Stepwise Substitutions in a Nanobody Against a Thioesterase-Like Protein

The target was a fluoroacetyl-CoA-specific thioesterase-like domain-containing protein from Candidatus Thermoplasmatota.

Target sequence: MLEPGLECEDEFLVTEKHAVDFMGGPGVLSTPSMISMMEEVAWACVEDKLPEGQTTVGVYVCVEHRKPALVGSTVRVKARLTEVQGRLLTFHVEVRLGEDIVGVGEHRRFVIDKDRFLASLR

Starting nanobody, numbered sequentially along the chain: QVQLQESGGGLVQPGGSLRLSCAASGLTPSYIIMGWFRQAPGKEREFVAMIRRFGDITDYADSVKGRFTISRDNGKNTVYLQMDSLKPEDTAVYYCAAGRLGKLPSTTEERYDSWGQGTQVTVSS

In silico complex, binder last:
């Protein structure tokens, strides 16, 4: 059963795929890629705790991208479940490089039935 | 019960190629990384390559960059290691591994909690 306080984290190598370099310097972690990392950790944090046949889909992101992270560095991404309102899951999400907060914010995911969701797309 | 089975090892000449496969069963969604490690005779097991199971992020040991490519199938239950331009120094038992979310670097053995039996790769003239 999902309870507020559940916390998960992982590390990610920042690669060229995650980067922007429009300023002509070394690549730095892009905001969309940072958000993707946050989403992956939040998703994985709860996936095995759901009843068989269920998963989550992202429904909200509001984050602040505070500092750059160079390609080749390793960031740590943390998701903490802060609220459960029926099928709506609210996470605090954070990306760090060492002690520096690279990004921080809120992400929400909604619990769905996989078969029902896929059927609705036909 | 997670089970990982490597295949595709063998004897090859220097400069040759091999493709290793790792078939996984019983992986729950929380297994988010898969990797390859290798152990040469008399040496510690070392990191070779890693791929995130639900994305395209990869990492490689410096000694294999540009020569080895890790990939996965669409079902995410099979991981491959394409090994090109093989050298005698690549001779080792190659192990497939899988890991869940964790704090440890993906280049360390302890980050992975499920392991295959290994497949022998021998590069000799």
């Amino acid at each position: 059963m999902l309870e507020p306080g559940l916390e998960c984290e992982d590390e990610f190598l920042v690669t060229e795929k995650h980067a922007v370099d429009f300023m002509g310097g070394p690549g730095v972690l892009s905001t969309p890629s940072m958000i993707s990392m946050m989403e992956e950790v939040a998703w994985a944090c709860v996936e095995d705790k759901l009843p068989e046949g269920q998963t989550t889909v992202g429904v909200y992101v509001c984050v602040e991208h505070r500092k750059p992270a160079l390609v080749g560095s390793t960031v740590r991404v943390k998701a903490r479940l802060t609220e459960v309102q029926g099928r709506l899951l609210t996470f605090h999400v954070e990306v760090r490089l060492g002690e520096d907060i690279v990004g921080v914010g809120e992400h929400r995911r909604f619990v769905i039935d996989k078969d029902r969701f896929l059927a609705s797309l036909r | 019960q997670v089970q990982l089975q490597e295949s595709g090892g063998g004897l090859v000449q220097p400069g040759g190629s091999l493709r290793l496969s790792c078939a996984a069963s019983g992986l729950t969604p929380s297994y988010i990384i898969m990797g390859w490690f290798r152990q040469a005779p008399g040496k510690e097991r070392e990191f070779v390559a890693m791929i995130r199971r639900f994305g395209d992020i990869t990492d490689y040991a410096d000694s294999v960059k540009g020569r080895f490519t890790i990939s996965r199938d669409n079902g995410k239950n099979t991981v491959y290691l394409q090994m090109d331009s093989l050298k005698p120094e690549d001779t080792a038992v190659y192990y497939c591994a899988a890991g869940r979310l964790g704090k440890l670097p993906s280049t360390t053995e302890e980050r992975y909690d499920s392991w295959g039996q290994g497949t022998q790769v021998t590069v000799s003239s």

All structures and binding outcomes below were predicted by computation, and none was measured.

The first step, P105L, replaced a CDR3 proline that only grazed target Glu11. The binder bearing P105L was predicted to stick to the target less well than the starting design, which remained the current lead. The variant could not be placed reliably on the target. Proline restricts the backbone, so it may have helped hold the loop in shape.

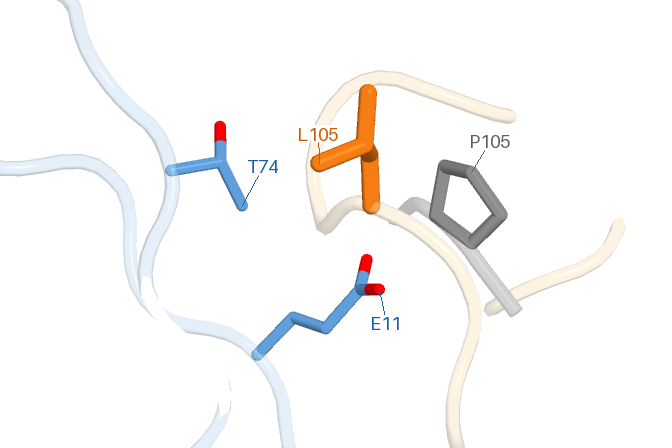
P105L is shown near target Glu11 and Thr74, with the old side chain gray, the new one orange and target residues blue. The close-ups each come from a single predicted structure, whose polar contacts are dashed; only those that persist from model to model count as bonds in the text.

The next step, G55R, changed a CDR2 glycine that had no steady contact with the target. With G55R, the binder appeared in the model to bind more tightly, and it became the current lead. Arg55 hydrogen-bonded to target Ser36, and binder Ile32 and Phe54 gained contacts, although Ile57 and Gly102 lost some. A long, positive side chain probably suited this spot because it could reach a polar surface bearing acidic residues.

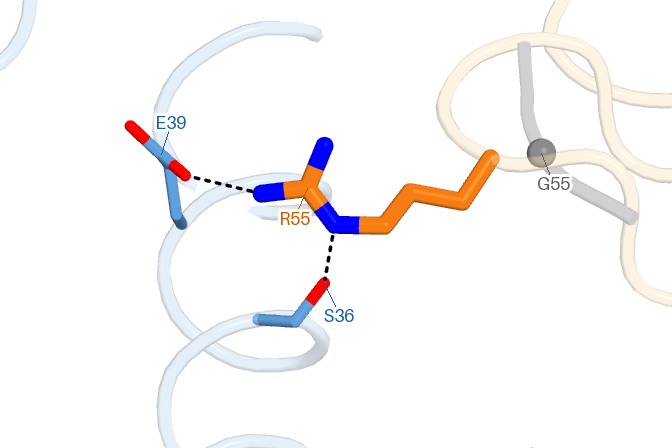
G55R is shown with target Ser36 and Glu39.

In P29R+L104N, the old CDR1 proline had rested against target Trp43 and Glu47, while Leu104 in CDR3 had no lasting partner. Predicted recognition of the target was better, and both substitutions joined G55R in the current lead. Arg29 hydrogen-bonded to the backbone of target Glu47, Leu50 and Gln54, despite lying near the like-charged Lys114. Asn104 merely brushed target Glu11. The contacts pointed to the arginine, but the two substitutions were not tested separately.

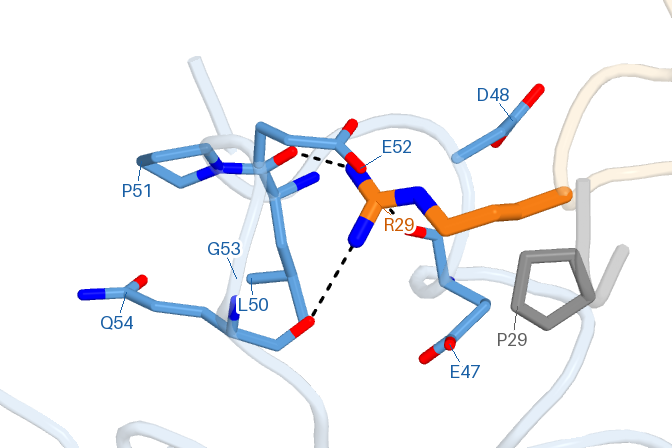
P29R is shown with target Glu47, Asp48, Leu50 and Gln54.

F54Y added a hydroxyl to a CDR2 ring that lay against target Glu39, Glu40 and Trp43. In the computational screen, it was predicted to leave binding about the same, and it was not kept. Tyr54 preserved those contacts and hydrogen-bonded to target Glu39. An exposed hydrogen bond often gains little, because it replaces bonds to water.

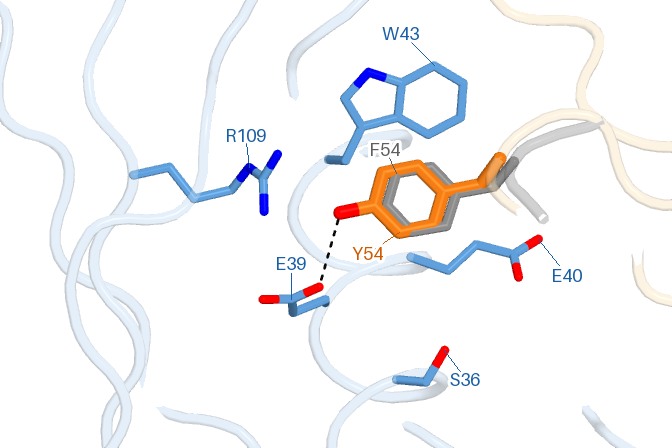
F54Y is shown with target Glu39, Glu40 and Trp43.

F54R exchanged the same ring for a charged side chain. The binder bearing it was predicted to hold the target less well than the current lead. Arg54 formed a salt bridge with target Glu39 but no longer touched Trp43, and binder Thr58 and Gly102 lost hydrogen bonds. An aromatic ring against the tryptophan seemed to be worth more than the added ion pair.

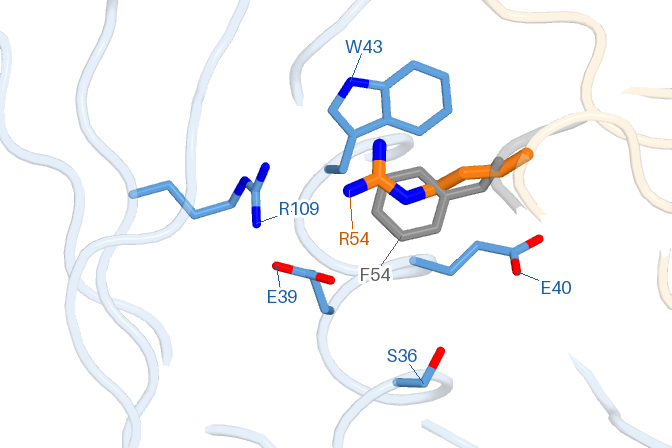
F54R is shown with target Glu39, Glu40 and Trp43.

S30Q+L101H altered a CDR1 serine touching target Asp48 and a CDR3 leucine nestled among target Cys8, Asp10, Val41 and Ala44. With this pair, modelled binding was less tight, and the current lead stood. Gln30 still touched Asp48, but His101 retained only Cys8. A flat, polar ring probably fitted this largely nonpolar patch poorly, although a cost from Gln30 could not be excluded.

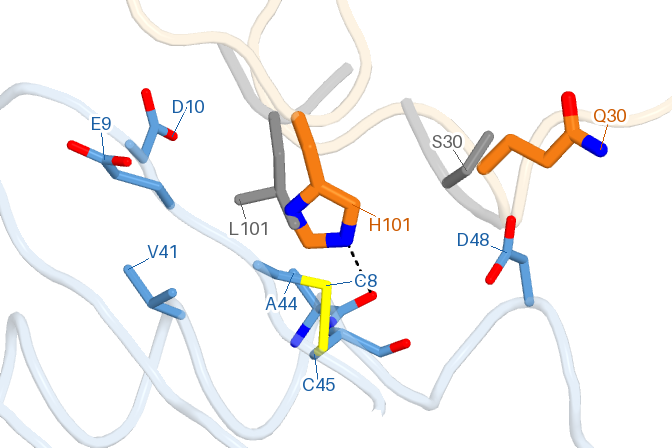
S30Q+L101H is shown with target Cys8, Asp10, Val41, Ala44 and Asp48.

R52L+L101M changed that leucine again, together with Arg52 in CDR2, which formed salt bridges with target Asp10 and Glu40 and leaned on Phe12. Predicted recognition of the target was far poorer, and the pair was discarded. No dependable arrangement of the complex emerged. Losing the salt bridges was a plausible cause, but this step alone could not apportion the effect.

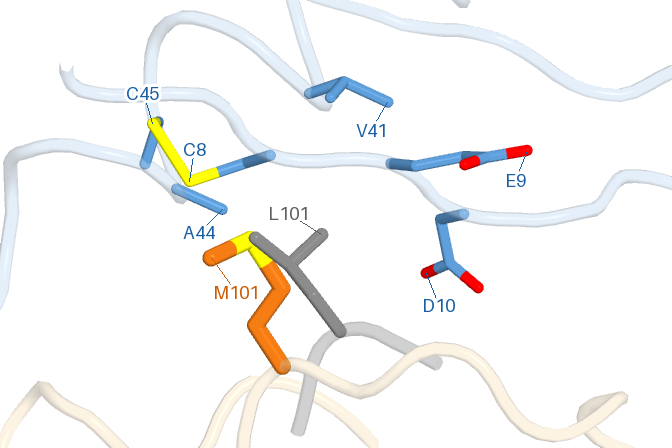
L101M is shown with target Cys8, Asp10, Val41 and Ala44.

L101P changed only the leucine in the nonpolar patch. It was predicted to weaken binding and was not kept. Pro101 made only faint contact with target Glu9, Asp10 and Ala44. Proline is nonpolar but short and rigid, so the patch apparently required leucine's reach and shape as well as its hydrophobicity.

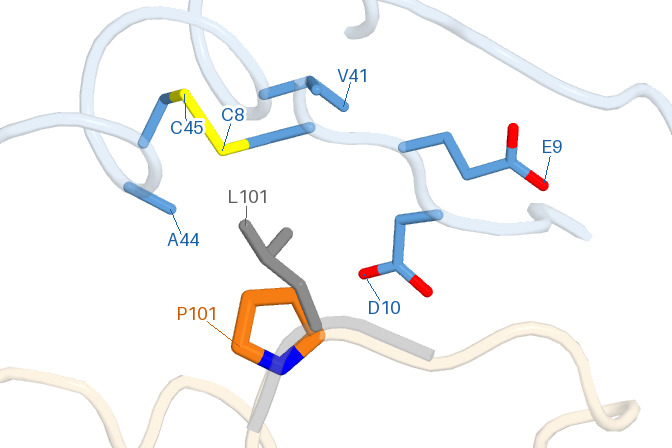
L101P is shown with target Cys8, Asp10, Val41 and Ala44.

R52L was then tried alone, removing the charge that paired with target Asp10 and Glu40. This binder was predicted to stick far less well than the current lead, and its position on the target was uncertain. Leucine cannot neutralize those carboxylates, which probably explained the loss. R52L was thus enough to account for the earlier double variant's result, leaving the effect of Met101 unknown.

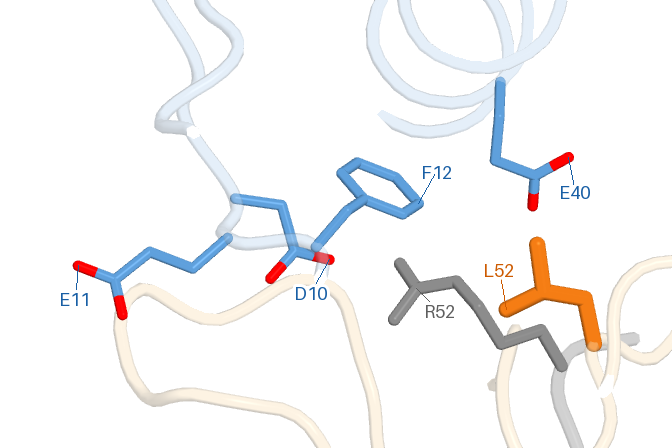
R52L is shown with target Asp10, Glu11, Phe12 and Glu40.

N104S shortened a CDR3 residue that lightly touched target Glu11. With N104S, the binder appeared in the model to bind about as tightly, and Asn104 was retained. Serine made the same slight contact, although binder Gly102 lost its backbone hydrogen bond to Glu11. This peripheral position seemed to accept either small polar residue.

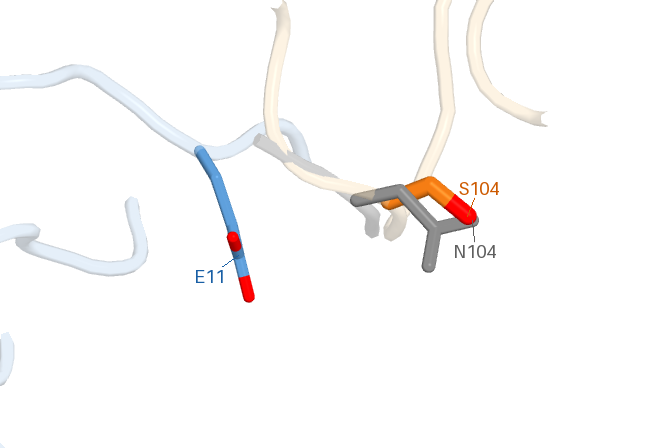
N104S is shown with target Glu11.

R29T+G102F replaced the arginine bonded to the target backbone around Glu47 and a CDR3 glycine whose own backbone bonded to target Asp10 and Glu11. Predicted recognition was far poorer, and neither substitution was carried forward. The model gave no trustworthy binding geometry. Threonine lacked arginine's reach, and phenylalanine may have crowded a close approach between backbones, so either could have been responsible.

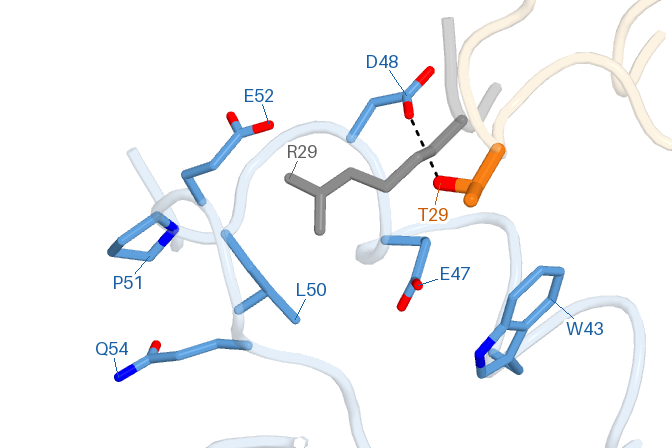
R29T is shown with target Trp43, Glu47, Asp48, Leu50 and Gln54.

I57L+K103D changed a CDR2 isoleucine that skimmed target His18 and a CDR3 lysine that formed a salt bridge with target Glu9. The screen predicted much weaker binding, so the current lead stood. The complex could not be modelled with confidence. Placing a negative charge beside target Glu9, Asp10 and Glu11 was the likelier cause, although it was not isolated.

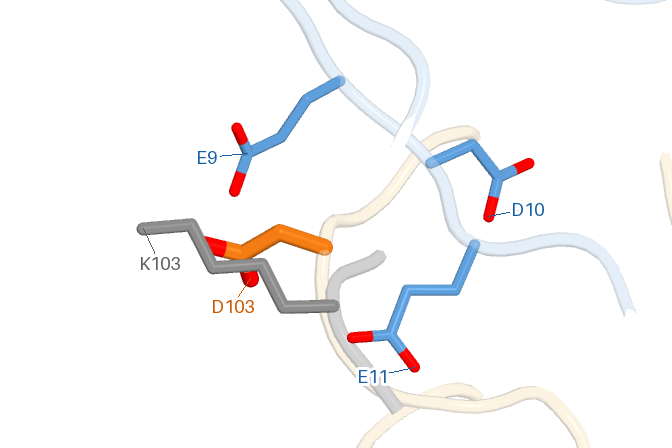
K103D is shown with target Glu9, Asp10 and Glu11.

R29S+F54Y again replaced the backbone-binding arginine, this time with the ring beside target Trp43. The binder bearing both was predicted to stick less well than the current lead. Ser29 touched target Trp43 and hydrogen-bonded to Glu47 but lost arginine's backbone bonds, while Tyr54 touched only Trp43. Since F54Y alone had been about neutral, the shorter, uncharged residue at position 29 was probably responsible.

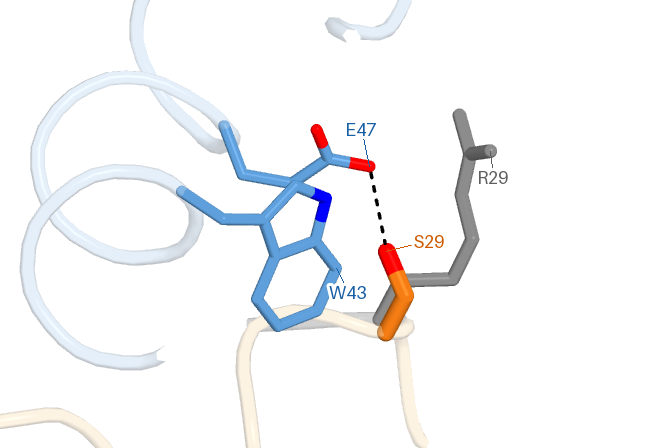
R29S is shown with target Trp43 and Glu47, with the old binder laid onto the new pose.

R29I+D59N paired another change to that arginine with one to a CDR2 aspartate at the edge of target Leu13. Modelled binding was less tight, and the pair was dropped. Asn59 settled against Leu13, but Ile29 found no steady partner, and binder Ile32 lost contact with target Trp43 and Ala44. This again suggested that position 29 benefited from a long hydrogen-bond donor, though D59N may have contributed.

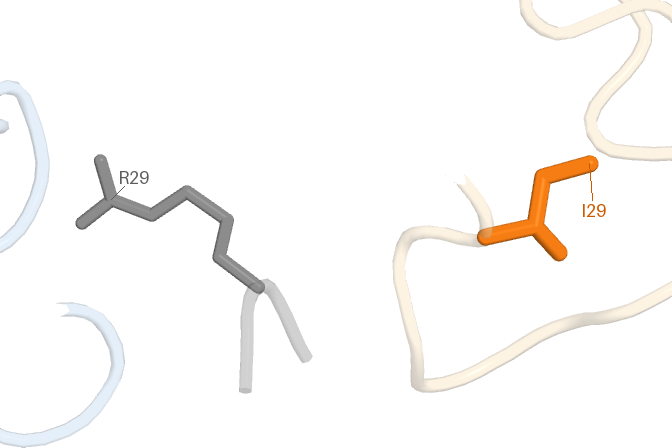
R29I is shown with the old binder laid onto the new pose and no target residue close enough to draw.

I32L+R52Y altered the CDR1 isoleucine resting on target Trp43 and Ala44, along with the arginine bridging target Asp10 and Glu40. Predicted recognition was far poorer, and the current lead was unchanged. No convincing placement was found. Tyrosine, like leucine, lacks a positive charge, so the result agreed with R52L, while the role of Leu32 remained unresolved.

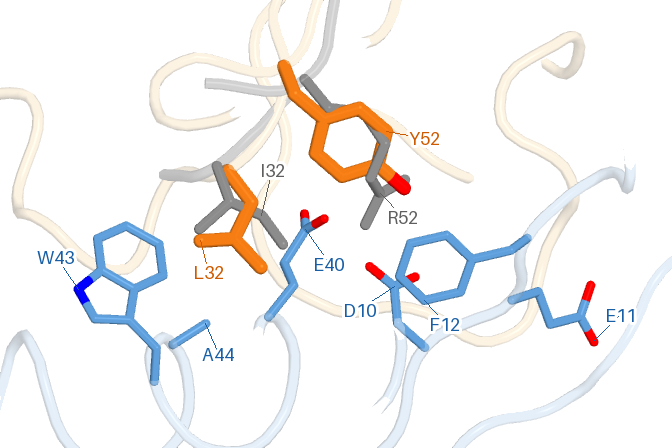
I32L+R52Y is shown with target Asp10, Phe12, Glu40, Trp43 and Ala44, with the variant laid onto the earlier design's pose.

I32V+R55K trimmed the same isoleucine and replaced Arg55, which in the current lead hydrogen-bonded to target Ser36 and formed a salt bridge with Glu39. The pair was predicted to strengthen binding greatly and became the current lead. The binder shifted on the target, bringing Val32 against Glu40. Lys55 lay against target Phe12, His18 and Met37, kept the Ser36 bond and paired with Glu40. Binder Arg29 gave up its earlier backbone bonds but gained target Trp43, and binder Thr28 bonded to target Asp48. The slimmer side chains may have allowed a closer fit, but neither could be credited alone.

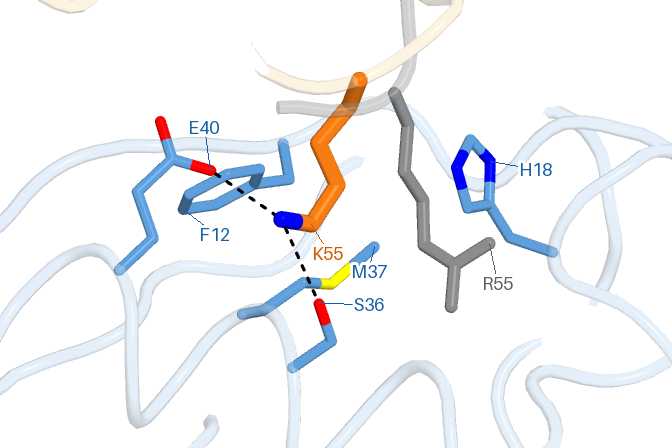
R55K is shown with target Phe12, His18, Ser36, Met37 and Glu40, with the old binder laid onto the new pose.

This design, P29R+I32V+G55K+L104N relative to the start, was the best overall, with a confidently modelled interface and far better predicted binding than the starting nanobody.

Its sequence was: QVQLQESGGGLVQPGGSLRLSCAASGLTRSYVIMGWFRQAPGKEREFVAMIRRFKDITDYADSVKGRFTISRDNGKNTVYLQMDSLKPEDTAVYYCAAGRLGKNPSTTEERYDSWGQGTQVTVSS

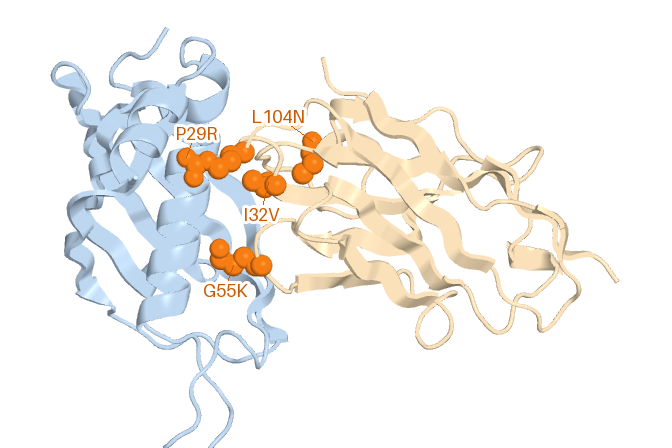
The whole final complex is shown with the target pale blue, the binder pale orange and side chains differing from the start as orange spheres.

The predictions favored a binder that met this acidic surface with long, positive side chains. Arg52 paired with target Asp10 and Glu40, Lys55 with Glu40, and Arg29, in the final pose, with Glu47. The binder's unvaried Arg100 and Arg111 added salt bridges to target Asp48 and Asp10. Among these charges, the models preferred an aromatic ring at position 54 against target Trp43 and leucine at 101 against target Cys8, Val41, Ala44 and Cys45. Valine at 32 was favored in combination with Lys55, and small polar residues at 28 and 30 bonded to target Asp48. Gly102, Lys103 and Pro105 seemed best retained, whereas position 104 was more tolerant.

The predictions argued against removing the charge at 52, trading the ring at 54 for arginine, or putting proline at 101. Less certainly, because the evidence came from paired substitutions, they disfavored short, uncharged replacements for Arg29, histidine at 101, bulk at 102 and an acid at 103.